User: The target is a DsrE family protein from Succinivibrio, and the binder is a nanobody.

Target sequence: MELLIIVKSSACNCVSHNTVKYIVQKAYEEKLNIKGIFFRYDATSITSVEMEKRSDLYGIQKTYTDLYEKYKIPMYVCGGDLQEKGISVESIEKSFTLSGNAELSMMISSCDKVLEL

Starting nanobody: QVQLVESGGGLVQPGGSLRLSCAASGFTFSRYAMGWFRQDPGKEREFVAALNNLGDRTAYADSVKGRFTISRDNAKNTLYLQMNNPKPEDTAVYYCARVVLLADGEVLEPPGYWGQGTQVTVSS

Backbone model:
Amino acid sequence: MELLIIVKSSACNCVSHNTVKYIVQKAYEEKLNIKGIFFRYDATSITSVEMEKRSDLYGIQKTYTDLYEKYKIPMYVCGGDLQEKGISVESIEKSFTLSGNAELSMMISSCDKVLEL
Amino acid sequence: QVQLVESGGGLVQPGGSLRLSCAASGFTFSRYAMGWFRQDPGKEREFVAALNNLGDRTAYADSVKGRFTISRDNAKNTLYLQMNNPKPEDTAVYYCARVVLLADGEVLEPPGYWGQGTQVTVSS
């Protein structure tokens, strides 16, 4: 089973992001295949270091960068959503890869299951 | 606008070496995964190697594993392909492109920009 995780929830929804963390950890313990984590909509703010400097986002970005450091799981952020929200590409934390809707469609087609949170 | 300029191709003897470069401009190079592809005349373009934005994850086609090394210099907006011990079947035009490098090593090539490529010819 090959899984793609799409994160849509803003940083304020700690439950969603803790759920993603748990899913990633369990998938690696069970040797299940996660293709990557894709950030879109309100979740794109999590990927910006400028938004991280605001106190309400600090812990959530670190949750994801710690997952990257430990598992090297690819993390992608939608460039179109960043532009729509006025978030500078230069502010994106280095663990996140710029991507877009065309790439997301291809990722979905390459996976058995998609989880959206 | 996105531009990718490949260089460093030429004639090489089997068992020799050659290093290809890809100069990138018009986008934030350090935020994208990149790859090398190659194409013979009249055939479909085939995947050669890919590297994530940080350079700490790679994927290689089986035909080049152990012989080619992909690398990048984000400060210079440049992608490299070190071709060691090339074989006649490596003869092709080589192109670089932005890619998606998935966790399992699968590489997706979204619609995008292609440069002119650089010809590599390995003498038989």
């Amino acid at each position: 089973m090959e899984l793609l995780i799409i994160v849509k929830s803003s940083a304020c929804n700690c439950v969603s992001h803790n759920t993603v963390k748990y899913i990633v950890q369990k998938a690696y313990e069970e040797k299940l295949n996660i293709k990557g984590i894709f950030f879109r909509y309100d979740a794109t703010s999590i990927t910006s270091v400028e938004m991280e400097k605001r106190s309400d986002l600090y812990g959530i970005q670190k949750t994801y960068t710690d997952l990257y450091e430990k598992y090297k799981i690819p993390m992608y952020v939608c460039g179109g959503d960043l532009q729509e929200k006025g978030i500078s590409v230069e502010s994106i934390e280095k663990s996140f890869t710029l991507s877009g809707n065309a790439e997301l469609s291809m990722m979905i087609s390459s996976c058995d299951k998609v989880l959206e949170l | 606008q996105v531009q990718l300029v490949e260089s460093g191709g030429g004639l090489v003897q089997p068992g020799g070496s050659l290093r290809l470069s890809c100069a990138a401009s018009g986008f934030t190079f350090s935020r994208y995964a990149m790859g090398w592809f190659r194409q013979d005349p009249g055939k479909e373009r085939e995947f050669v190697a890919a590297l994530n934005n940080l350079g700490d994850r790679t994927a290689y086609a089986d035909s080049v594993k152990g012989r080619f090394t992909i690398s990048r210099d984000n400060a210079k907006n440049t992608l490299y392909l070190q071709m060691n011990n090339p074989k006649p079947e490596d003869t092709a035009v080589y192109y670089c492109a932005r890619v998606v490098l998935l966790a399992d090593g699968e590489v997706l090539e979204p619609p995008g920009y292609w440069g002119q490529g650089t010809q590599v010819t390995v003498s038989s």

What is the site like?

Reply: It spans helices, strands and loops, mixing the target's Tyr68, Tyr76, Leu98 and Met107 with its charged Lys35 and Lys72. All structures and binding outcomes here come from computation, not measurement. Numbering runs sequentially along each chain, without an antibody scheme.

User: Report the expected binding outcome of L102W relative to the start.

Reply: Likely comparable, so the change is dropped. In CDR3, Leu102 rests against target Lys35, Tyr76 and Met107. Tryptophan gives up Tyr76 but reaches target Leu4, Gly36 and Cys111 and hydrogen-bonds to Ser110, apparently an even trade.

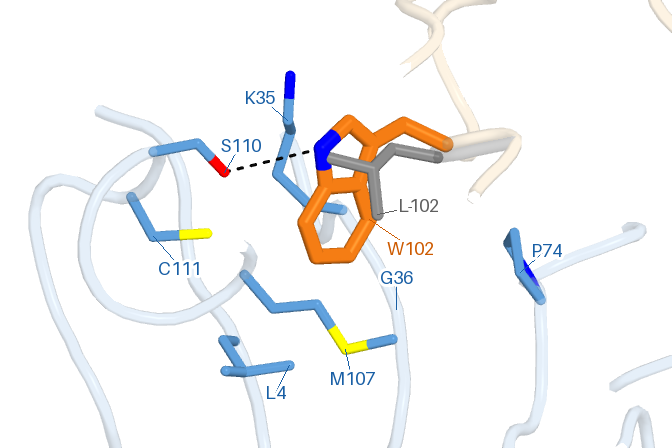
L102W, with the old side chain gray, the new one orange, and target residues including Lys35, Met107 and Ser110 blue. Dashes in these pictures mark polar contacts in a single prediction; the discussion ignores those that don't recur across predictions.

User: Briefly: L54E plus E109W, and binding?

Reply: They are predicted to impair it severely. Leu54 in CDR2 lies against target Tyr68 and Lys94, while Glu109 in CDR3 only grazes target Met106. The variant has no reliable modelled placement, and neither change can be singled out.

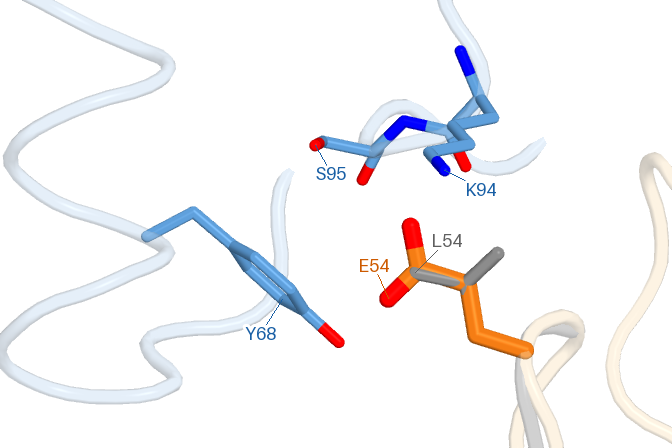
L54E, laid onto the earlier design's pose, near target Tyr68 and Lys94.

User: Does the variant with N53S and L108W gain or lose affinity?

Reply: It loses a great deal of predicted affinity. Asn53 in CDR2 hydrogen-bonds to target Thr97 and the Lys94 backbone, and Leu108 in CDR3 touches target Met106 and Met107. Where the replacements would sit is uncertain.

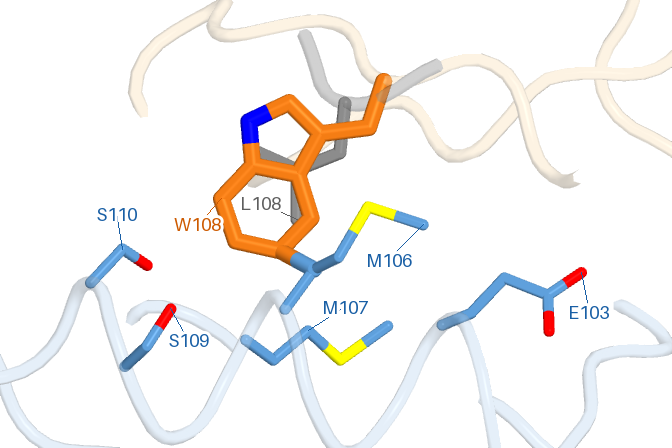
L108W near target Met106 and Met107.

User: What is expected of N53S alone?

Reply: Likely comparable binding, so asparagine stays. Serine keeps the bond to target Thr97 and loses the one to Lys94. This points to L108W, alone or in combination, as the previous variant's problem.

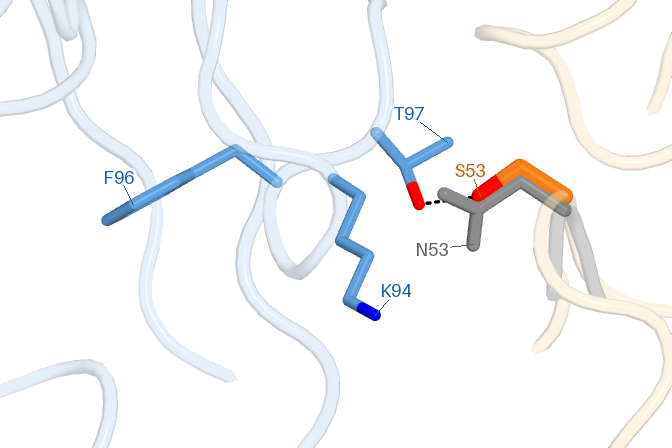
N53S beside target Lys94, Phe96 and Thr97.

User: Briefly: D56Y and binding?

Reply: Predicted binding falls sharply. Asp56 in CDR2 forms a hydrogen bond with target Tyr68 and a salt bridge with Lys72. Tyrosine yields no dependable pose, plausibly because a bulky neutral ring cannot replace that short acid.

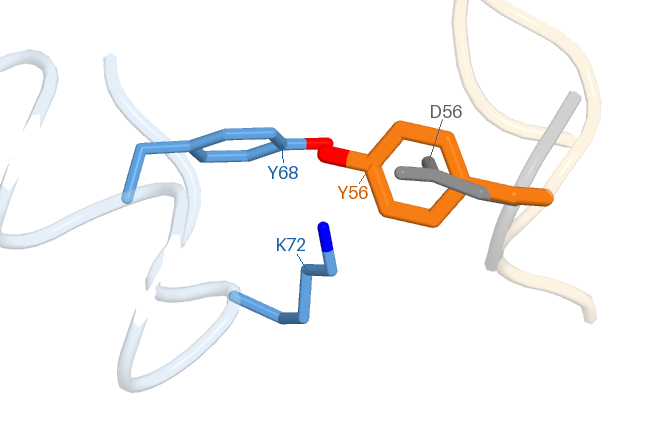
D56Y, laid onto the earlier design's pose, near target Tyr68 and Lys72.

User: Explain whether R31F gains or loses affinity.

Reply: It loses predicted affinity. Arg31 in CDR1 hydrogen-bonds to the target backbone at Glu90 and Ile92, which phenylalanine's ring cannot do. The ring meets target Val89, Glu90 and Leu98, and the backbone bond to Leu98 survives, but binder Thr28 loses its contact with Val89.

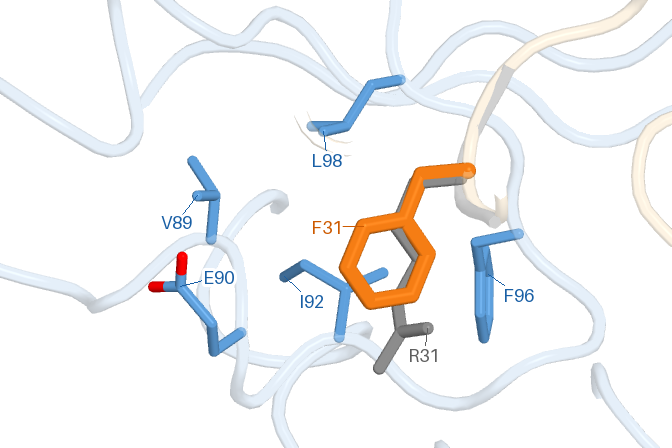
R31F among target Val89, Glu90, Ile92 and Leu98.

User: How does A33P with N52P compare?

Reply: Binding is likely far weaker. Ala33 in CDR1 just brushes target Thr97, while Asn52 in CDR2 hydrogen-bonds to target Tyr68. Proline's side chain cannot make that bond, and either rigid ring might distort its loop. The variant's placement is uncertain, and neither change is isolated.

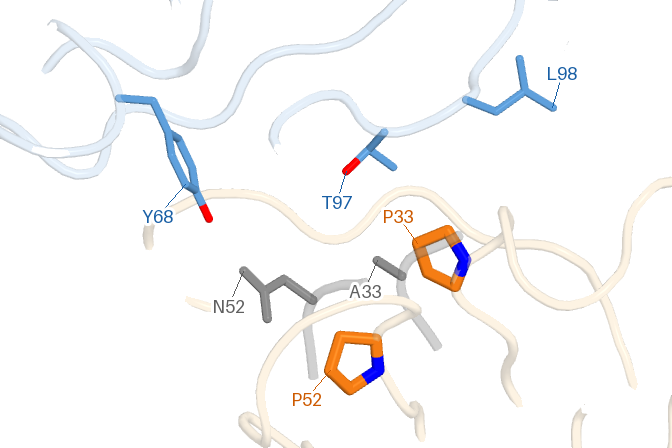
A33P and N52P near target Tyr68, Thr97 and Leu98.

User: Report the expected outcome of Y32L.

Reply: Likely improved binding, making this the running best. Both side chains at this CDR1 position touch target Leu98. Binder Asn53 gains a bond to the target's Phe96 backbone, while binder Arg31 stops packing against Leu98. The smaller leucine may let neighbouring loops settle better.

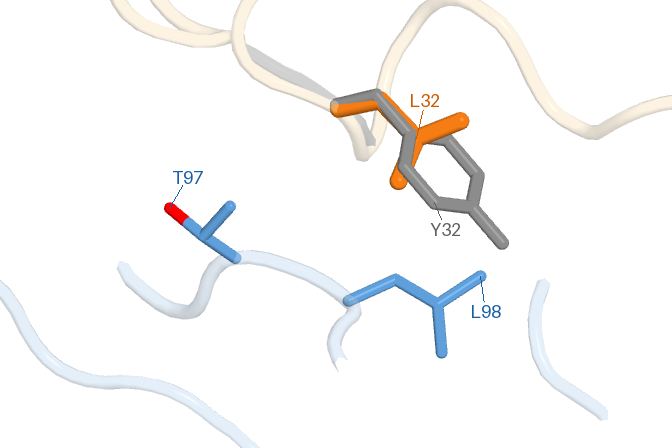
Y32L beside target Thr97 and Leu98.

User: What does adding A103G do to binding?

Reply: It improves predicted binding and is carried forward. This CDR3 residue keeps its backbone hydrogen bond with target Lys35 but stops packing against Lys35 and Pro74. The contacts do not explain the gain, though glycine's flexibility might ease the loop's turn.

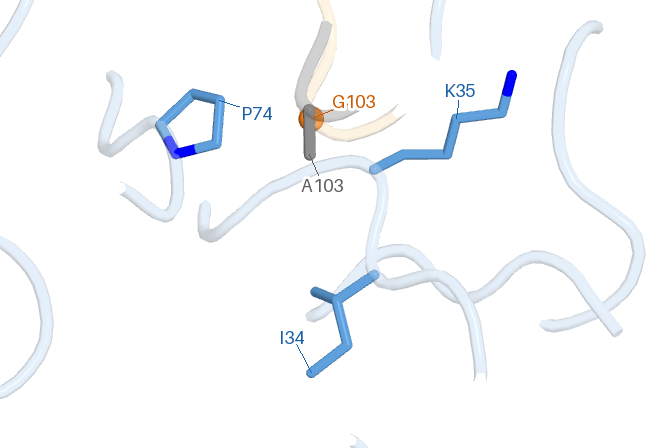
A103G near target Ile34, Lys35 and Pro74.

User: Does L102F gain or lose affinity against the running best?

Reply: It loses heavily in the prediction. Binder Leu102 now touches only target Lys35. Phenylalanine adds target Met107, but binder Leu108 loses that same partner. The two may compete, although bulk alone is a poor explanation, since tryptophan is tolerated in the starting design.

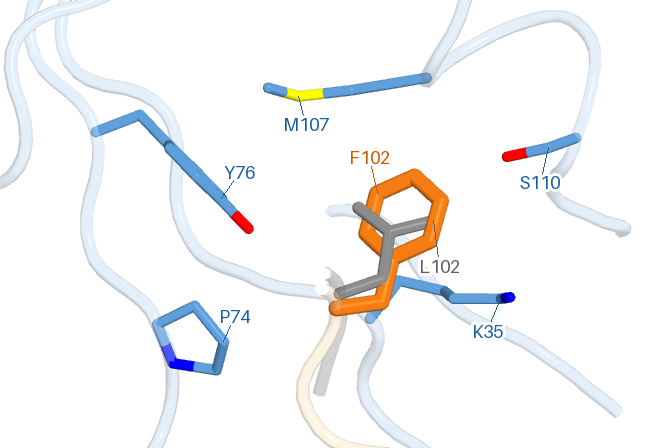
L102F near target Lys35, Tyr76 and Met107.

User: Report the expected outcome of R31V with L101I.

Reply: Likely improved binding, and both join the running best. Binder Val31 gives up arginine's bond to target Ile92, keeps the backbone bond to Leu98 and nestles against that leucine. Ile101 in CDR3 preserves a backbone bond to target Tyr76. Binder Thr28 also gains a hydrogen bond and packing with target Glu90, and binder Arg57 reaches target Tyr68. Neither change can take sole credit.

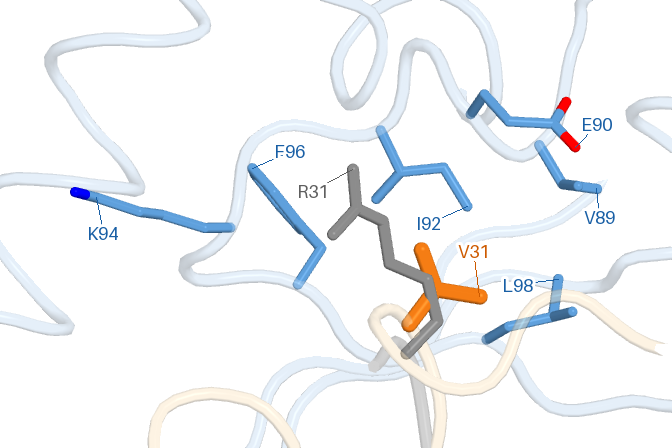
R31V among target Val89, Glu90, Ile92 and Leu98.

User: Briefly: V31S and binding?

Reply: It is predicted to impair it greatly. Serine keeps both interactions with target Leu98, while binder Thr28 stops packing against target Glu90. That hardly explains so large a drop, but a small polar group may suit Leu98 less than valine does.

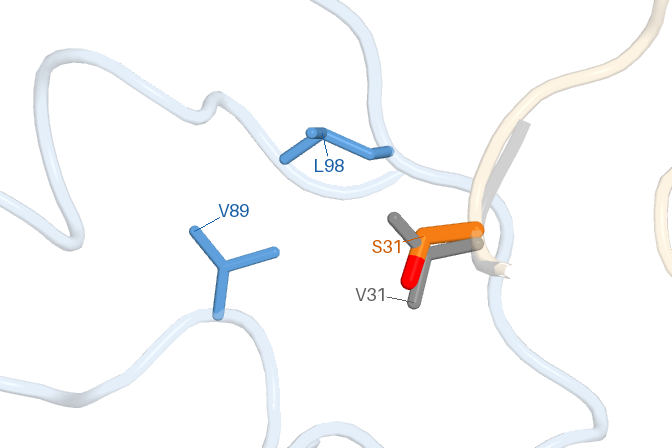
V31S beside target Val89 and Leu98.

User: Explain whether D104W with P110E gains or loses affinity.

Reply: Computed affinity drops steeply. In CDR3, Trp104 trades aspartate's salt bridge with target Lys35 for contact with Asn33, while removing a charge near target Glu2. Binder Glu110 still touches target Glu103, as proline does, but sets acid against acid. Either change could be responsible.

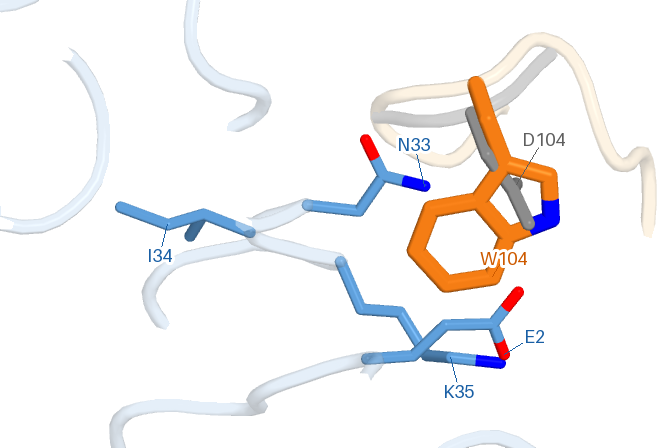
D104W near target Glu2, Asn33 and Lys35.

User: What is expected of L102F now that binder Val31 and Ile101 are present?

Reply: Likely much weaker binding. Phenylalanine keeps target Lys35 and adds Met107 and Ser110. Over in CDR2, however, Asp56 and Arg57 lose packing against target Tyr68, and Arg57 against Lys72 too. The ring may shift the whole nanobody.

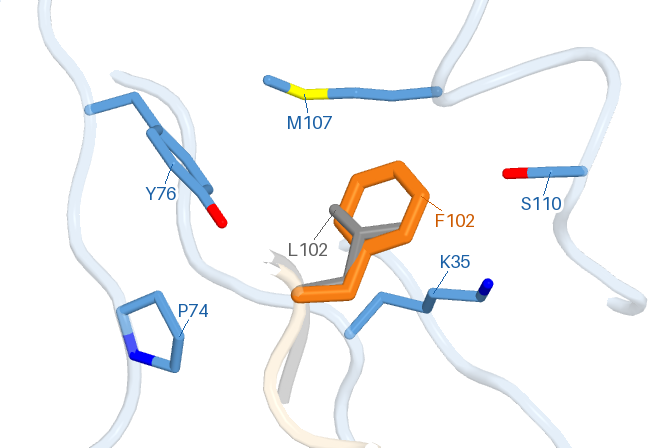
L102F near target Lys35, Met107 and Ser110.

User: Briefly: R57V and binding?

Reply: Modelled binding is badly impaired. Arg57 in CDR2 lies along target Tyr68, Lys72 and Pro74 and hydrogen-bonds to the Lys72 backbone. Valine retains only the packing against Lys72, probably because it lacks arginine's reach and polar tip.

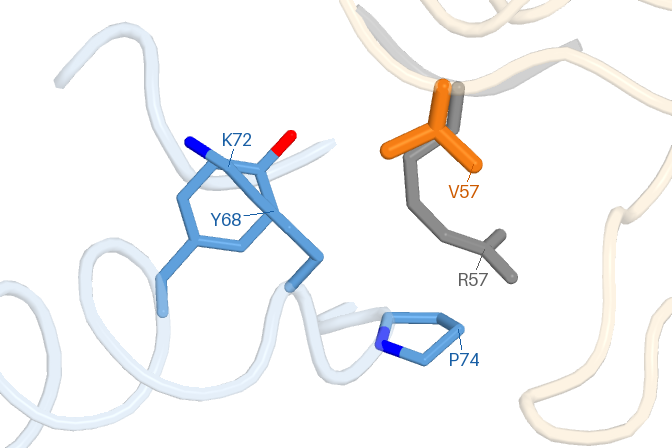
R57V beside target Tyr68, Lys72 and Pro74.

User: Which design is best overall?

Reply: The one carrying R31V, Y32L, L101I and A103G. It is predicted to bind far better than the start, with a confidently modelled interface.

Final nanobody: QVQLVESGGGLVQPGGSLRLSCAASGFTFSVLAMGWFRQDPGKEREFVAALNNLGDRTAYADSVKGRFTISRDNAKNTLYLQMNNPKPEDTAVYYCARVVILGDGEVLEPPGYWGQGTQVTVSS

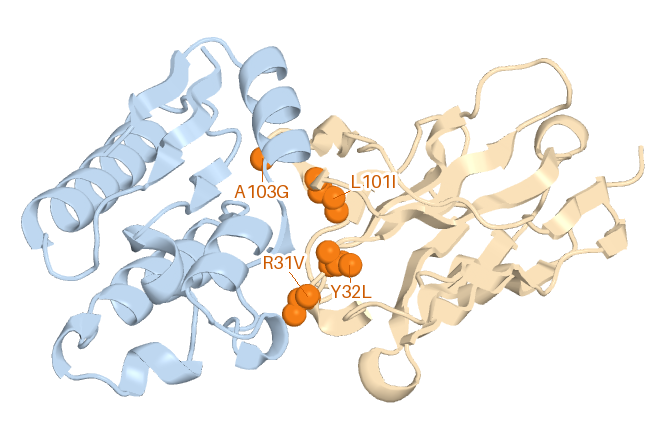
The final complex, target pale blue and binder pale orange, with side chains that differ from the start as orange spheres.

User: What does this target want from a binder?

Reply: In CDR1, the predictions favor modest aliphatic side chains at 31 and 32 against target Leu98. In CDR2, they favor keeping Asn52 and Asp56 bonded to target Tyr68, a small polar residue at 53 for target Thr97, Leu54 against target Lys94, and the acidic Asp56 and long Arg57 at target Lys72.

In CDR3, the favored design has backbone bonds from Ile101 to target Tyr76 and from Gly103 to target Lys35. Binder Leu102 and the acids Asp104 and Glu106 also meet that lysine, while aliphatic Val100 and Leu108 cover target Met107.

The predictions argue against serine or phenylalanine at binder position 31, tyrosine at 56, valine at 57 and phenylalanine at 102. Prolines at 33 and 52, glutamate at 54 or 110, and tryptophan at 104, 108 or 109 also look risky, though that evidence comes only from paired changes.